The starting design is a 74-residue minibinder that lays its fourth strand along an exposed strand of the target, with its helix resting against a target helix. The target is a CASTOR ACT domain-containing protein from Carbonactinospora thermoautotrophica. All structures and effects on binding here come from computation, with nothing measured at the bench.

Target sequence: MRMPPHLHIAVLEPEIAICHLPPDAEPPRPVPGTVIHSVTVTPEEISVVCEAAHAPAGARVERGWRALWIKGPIDFSLVGVLNSILDPLVKAHVPVFAISTFETDYVLVRGADLRAALTALRIAEHTIEPAPASPD

Starting design: GLTLLKAERYRGAEVYIYRDDDGNYHVNVILYDPDDPGRFLVVVTMFLRGASEEEAAEIVYELADDLIDADENN

Binder L41, V43 and T45 form backbone hydrogen bonds with target V96, A98 and S100. Before this strand, binder F40 packs against target W65; at its far end, binder F47 and R49 meet target F102. The binder's helix covers target V79, N83, L86, V90 and K91.

Each variant makes one swap in the parent sequence, the best design so far, and is compared with it. Swaps always name binder residues.

## Variant 1: L2M

Problem: Binder L2, in the N-terminal loop, only grazes target V41. What does L2M do?

Solution: Predicted affinity is essentially unchanged, and the parent sequence stays. Methionine grazes V41 too, so one marginal hydrophobic contact replaces another.

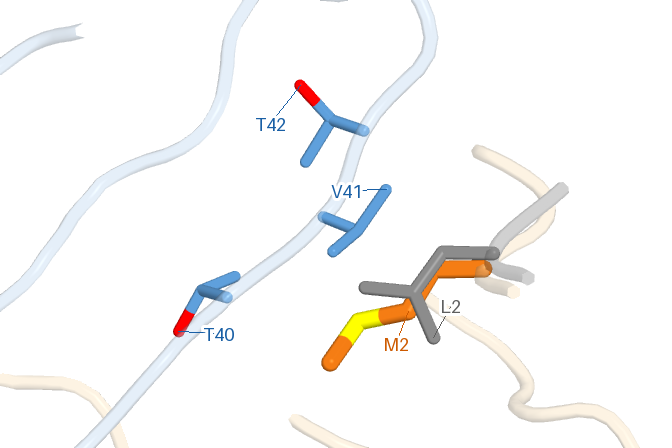
L2M near target T40, V41 and T42, with the old side chain gray, the new one orange and target residues blue. In every panel, a dashed line is a polar contact in that particular model; the text goes by what most predictions agree on, which may be fewer bonds.

## Variant 2: R49P

Problem: Binder R49, in the loop after the fourth strand, packs against target F102. How does R49P fare?

Solution: The variant is predicted to bind more tightly and becomes the parent sequence. Proline also packs against F102. Its ring suits an aromatic face and restricts the backbone, so it may hold the contact with less flexibility than arginine.

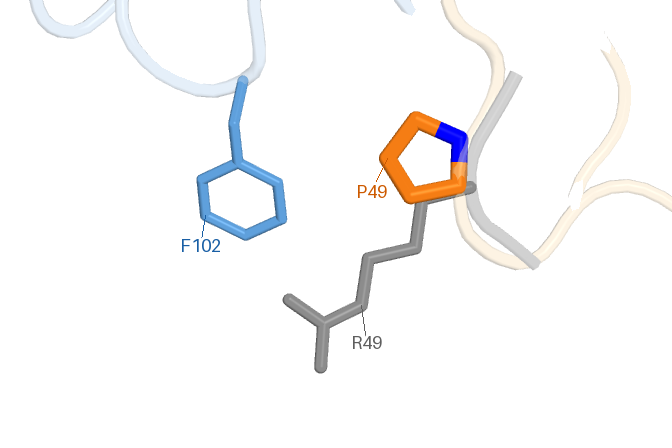
R49P beside target F102.

## Variant 3: V42A

Problem: Binder V42, on the fourth strand, packs against target V96. What follows from shortening it with V42A?

Solution: Predicted affinity rises, and the swap is carried forward. Alanine only brushes target V90 and V96, so added contact does not explain the gain. A smaller side chain may let the surrounding surfaces settle together.

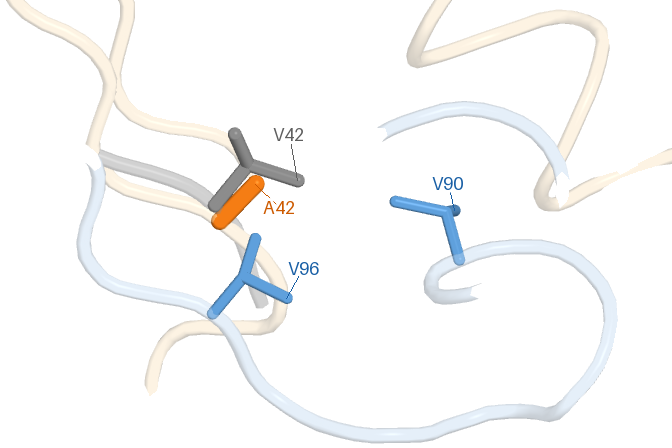
V42A with target V90 and V96.

## Variant 4: V44I

Problem: Binder V44, midway along that strand, packs against target L86 and A98. What is the effect of V44I?

Solution: This variant is expected to be a weaker binder and is set aside. Isoleucine meets the same residues. Valine may already fill the space between the target's helix and strand, leaving the extra carbon to crowd it.

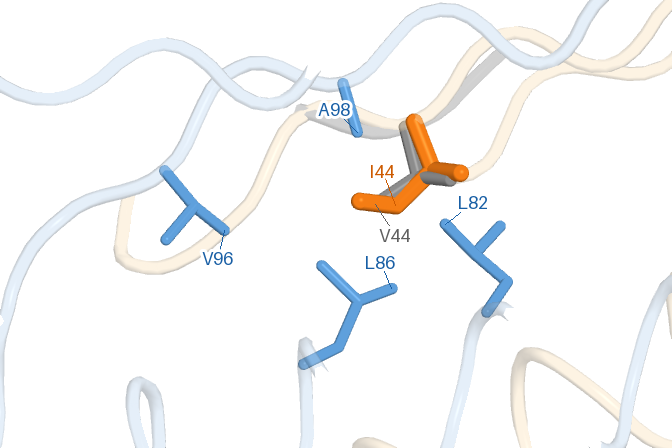
V44I among target L82, L86, V96 and A98.

## Variant 5: L41A

Problem: Binder L41 packs against target H93, and its backbone hydrogen-bonds to target V96. What happens with L41A?

Solution: Predicted affinity falls, so leucine stays. Alanine keeps the backbone bond but no longer reaches H93. A larger nonpolar side chain probably helps cover this end of the paired strands or supports nearby binder residues.

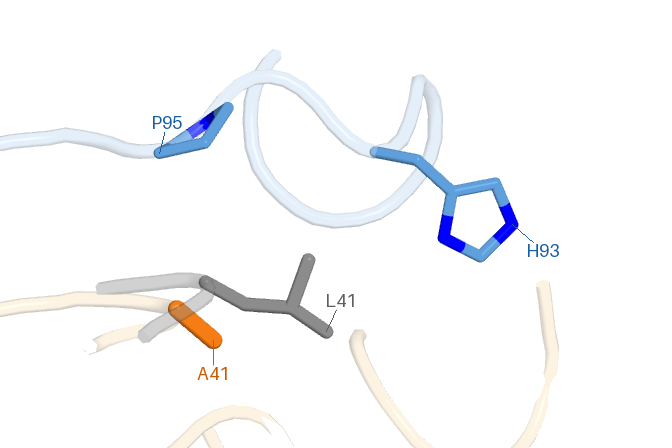
L41A near target H93 and P95.

## Variant 6: M46L

Problem: Binder M46, on the fourth strand, sits against target V79, L82 and S100. How does M46L compare?

Solution: The two are predicted to bind about equally well, and methionine is retained. Leucine loses V79 but keeps L82 and S100, apparently enough coverage of this largely hydrophobic patch.

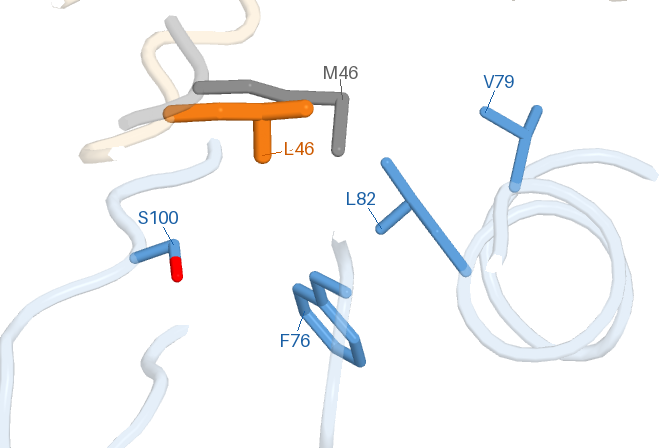
M46L with target F76, V79, L82 and S100.

## Variant 7: F47E

Problem: Binder F47 packs against target T101 and F102 and shares a backbone hydrogen bond with target S100. What does introducing a charge through F47E do?

Solution: Predicted affinity hardly moves, and the parent sequence stands. Glutamate gives up the packing while preserving the hydrogen bond. This suggests that the backbone matters more here than the aromatic ring.

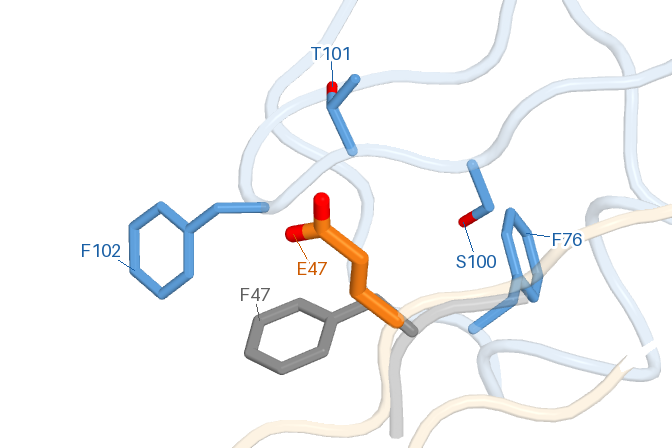
F47E with target F76, S100, T101 and F102.

## Variant 8: L41E

Problem: Binder L41 lies against target H93 while pairing with target V96. How does the acidic swap L41E fare?

Solution: The variant is predicted to bind much more weakly and is dropped. The backbone bond survives, the H93 packing disappears, and binder D71 now packs against target V90. Since the predicted loss exceeds alanine's, the charge probably adds a cost, perhaps by being partly shielded from water.

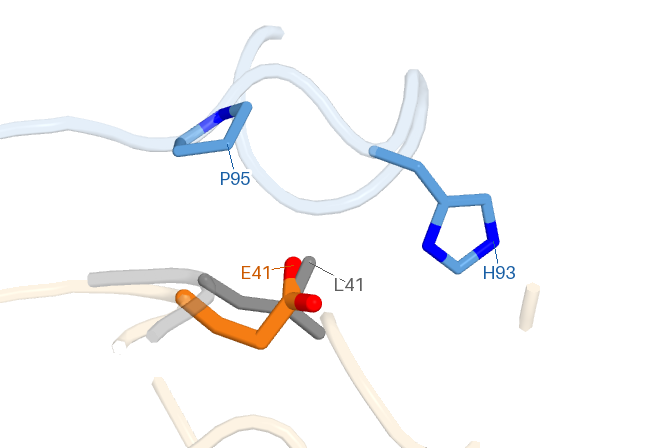
L41E near target H93 and P95.

## Variant 9: L4I

Problem: Binder L4, on the first strand, lightly touches target P43. What comes of L4I?

Solution: Predicted binding stays much the same, so the swap is not kept. Isoleucine packs more fully against P43, while binder L41 loses its packing on target H93. The changes may offset each other, or both may matter little.

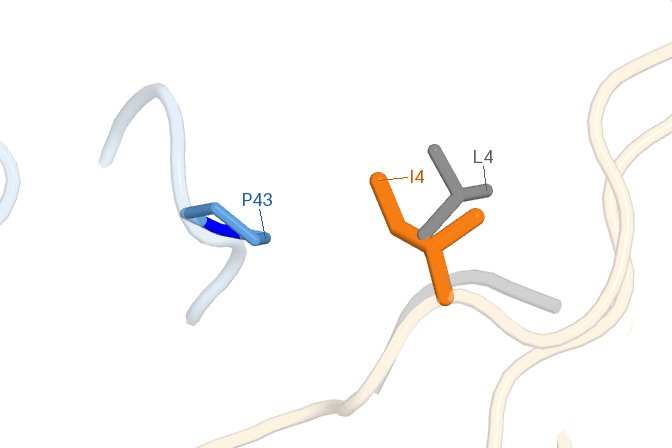
L4I beside target P43.

## Variant 10: G1F

Problem: Binder G1 makes no lasting contact with the target. What does adding a ring through G1F do?

Solution: A weaker binder is expected, and glycine remains. Phenylalanine merely skims target V41, and binder L41 again loses its H93 packing. That loss was tolerated with L4I, so a bulky hydrophobic group with nowhere to settle may be the greater difficulty.

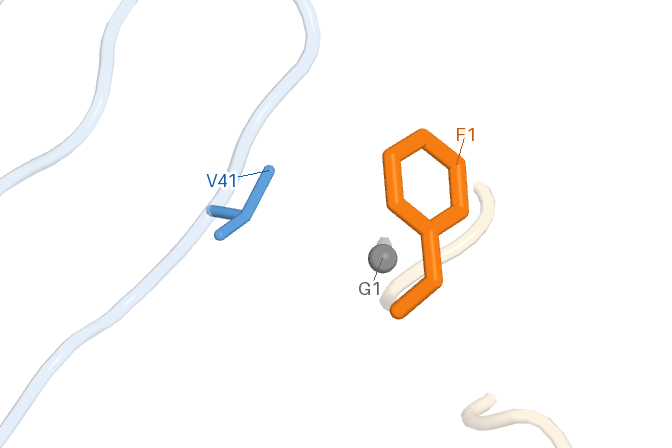
G1F near target V41.

## Variant 11: F40M

Problem: Binder F40, in the loop before the fourth strand, packs against target W65. What is the outcome of F40M?

Solution: Predicted affinity falls sharply, and the parent sequence is kept. Methionine loses W65 and only grazes target P95. A flexible chain seems a poor substitute for a flat aromatic ring against tryptophan.

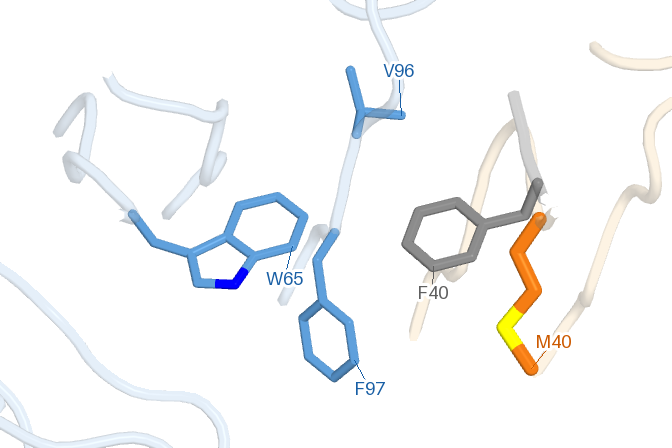
F40M with target W65, V96 and F97.

## Variant 12: D33E

Problem: Binder D33, in a loop, just brushes target H93. Does lengthening it with D33E matter?

Solution: There is no appreciable change in predicted affinity, so aspartate stays. Glutamate brushes target P95 instead. The charge is the same, and neither side chain engages the target closely.

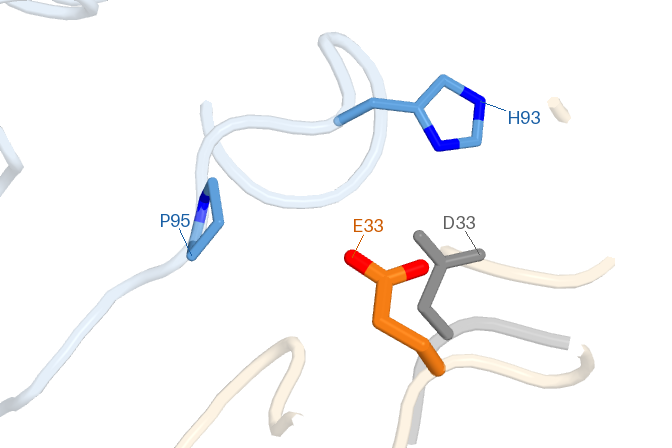
D33E near target H93 and P95.

## Variant 13: D71L

Problem: Binder D71, late in the helix, has glancing contacts with target V90 and H93. How does the nonpolar swap D71L compare?

Solution: The variant is expected to bind about as well as the parent sequence and is not adopted. Leucine makes the same light contacts, probably burying too little surface to benefit from being hydrophobic.

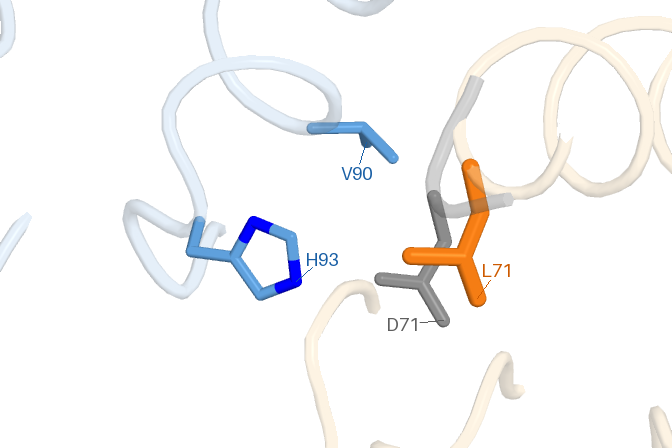
D71L near target V90 and H93.

## Variant 14: F40L

Problem: Binder F40 rests its ring against target W65. What happens with the branched side chain of F40L?

Solution: Far weaker binding is predicted, and phenylalanine stays. The complex cannot be modelled with confidence, so leucine's contacts are unknown. Taken with F40M, this suggests that the site needs the ring's size and shape as well as hydrophobicity.

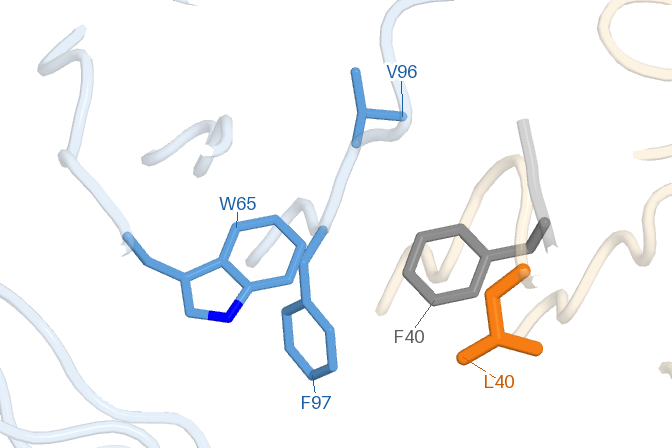
F40L with target W65, V96 and F97.

## Variant 15: N74S

Problem: Binder N74, the C-terminal residue, packs against target K91. What does N74S do?

Solution: Predicted affinity rises, making this the new parent sequence. Serine keeps the K91 contact and adds a hydrogen bond to target H93, while binder L41 stops packing against that histidine. The small polar residue may secure the binder's tail just beyond the target helix.

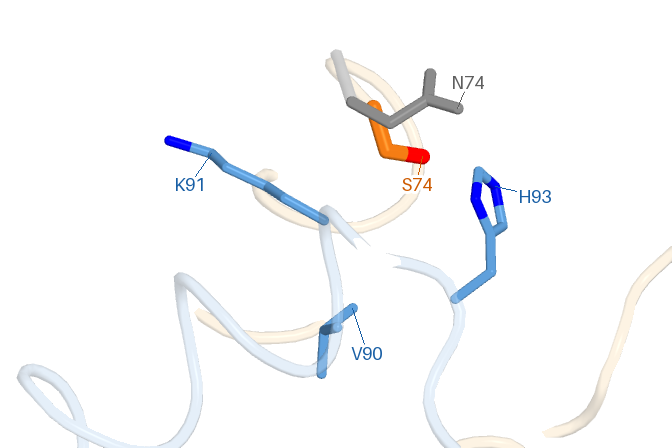
N74S with target V90, K91 and H93.

## Variant 16: V43N

Problem: Binder V43 packs against target F97 and makes backbone hydrogen bonds with target V96 and A98. How does the polar swap V43N fare?

Solution: The variant is expected to be a stronger binder and takes over as the parent sequence. Asparagine preserves all these contacts, and binder F40 now also packs against V96 and F97. The benefit may be indirect, with the removal of valine's branch letting the F40 ring seat more fully.

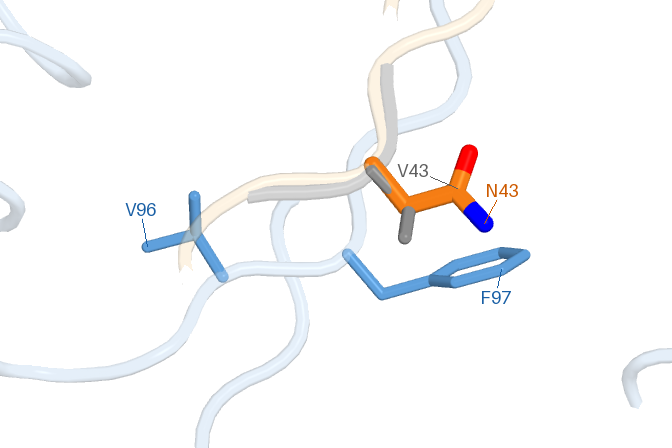
V43N beside target V96 and F97.

## Variant 17: L2M

Problem: In the current parent sequence, binder L2 forms a backbone hydrogen bond with target V41. What does L2M do in this setting?

Solution: Predicted affinity again holds level, and leucine is retained. Methionine trades the bond for faint contacts along target T40 to P43, and binder S74 loses its packing on target H93. The N-terminal bond therefore appears dispensable.

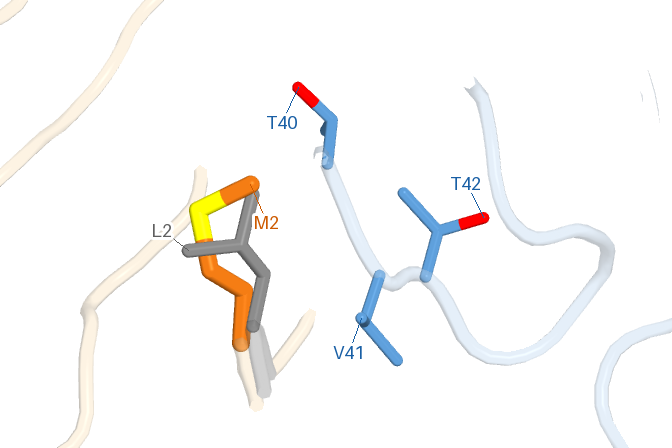
L2M alongside target T40, V41 and T42.

## Variant 18: Y16K

Problem: Binder Y16, on the second strand, has no consistent target contact. What follows from Y16K?

Solution: The variant is predicted to bind neither more tightly nor more weakly, so it is not carried forward. Lysine forms a salt bridge with target E44, but binder F40 loses its packing on target V96. These may cancel, or the bridge may add little because water competes for both charges.

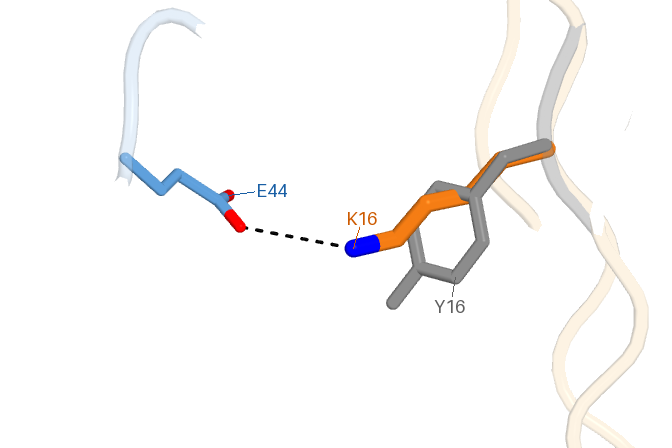
Y16K beside target E44.

## Variant 19: L41M

Problem: Binder L41 now meets the target through its backbone bond to V96. What is the effect of L41M?

Solution: Predicted affinity is about the same, and the parent sequence remains. Methionine keeps the bond and restores packing on target H93. Its acceptance, unlike that of alanine or glutamate in an earlier parent sequence, points to a need for nonpolar bulk more than for the H93 contact itself.

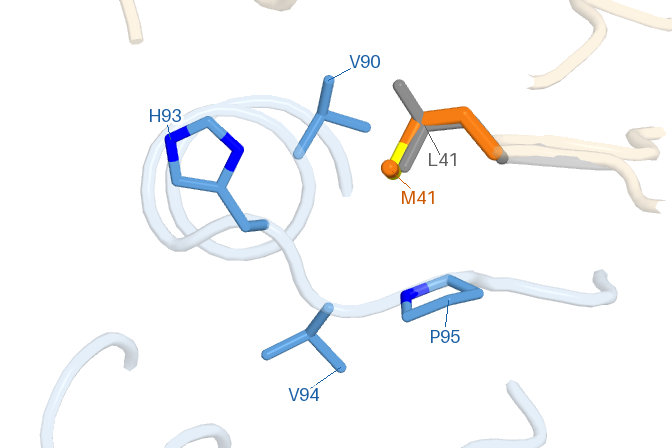
L41M with target V90, H93, V94 and P95.

## What the target wants

The best design is variant 16, which carries V42A, V43N, R49P and N74S. It is predicted to bind much more tightly than the starting design, and its interface is modelled with confidence.

Final design: GLTLLKAERYRGAEVYIYRDDDGNYHVNVILYDPDDPGRFLANVTMFLPGASEEEAAEIVYELADDLIDADENS

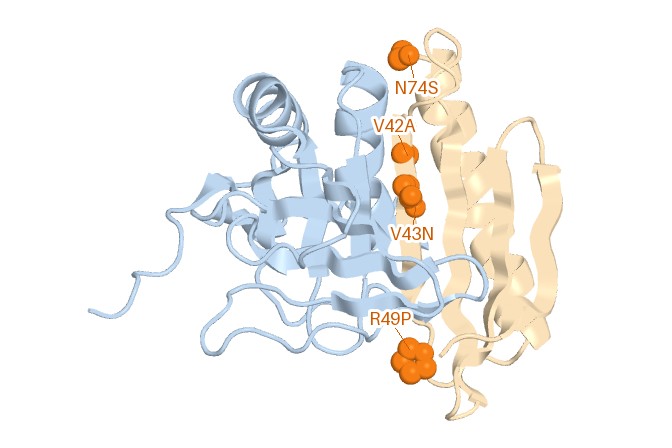
The whole final complex, with the target pale blue, the binder pale orange and side chains that differ from the start as orange spheres.

The predictions favor a binder strand whose residues 41, 43, 45 and 47 pair through their backbones with target V96, A98 and S100. Beside it, they strongly favor phenylalanine at binder position 40, against target W65, V96 and F97. Position 41 does best with a sizeable nonpolar residue, leucine or methionine.

Along the rest of the strand, fit appears to count for more than bulk. The preferred binder residues are alanine at 42, asparagine at 43 and valine at 44, with methionine or leucine at 46 against target L82. At the edges, the predictions favor proline at 49 against target F102 and serine at 74, hydrogen-bonded to target H93. Binder I59, L63, L67 and A70 supply nonpolar cover for the target helix, although these positions are untested.

The swaps tried at binder positions 2, 4, 16, 33, 47 and 71 make little predicted difference, even when they add a contact. The changes to avoid, on these predictions, are losing the aromatic ring at 40, putting alanine or especially glutamate at 41, enlarging 44 to isoleucine, and placing a bulky ring at the N-terminus.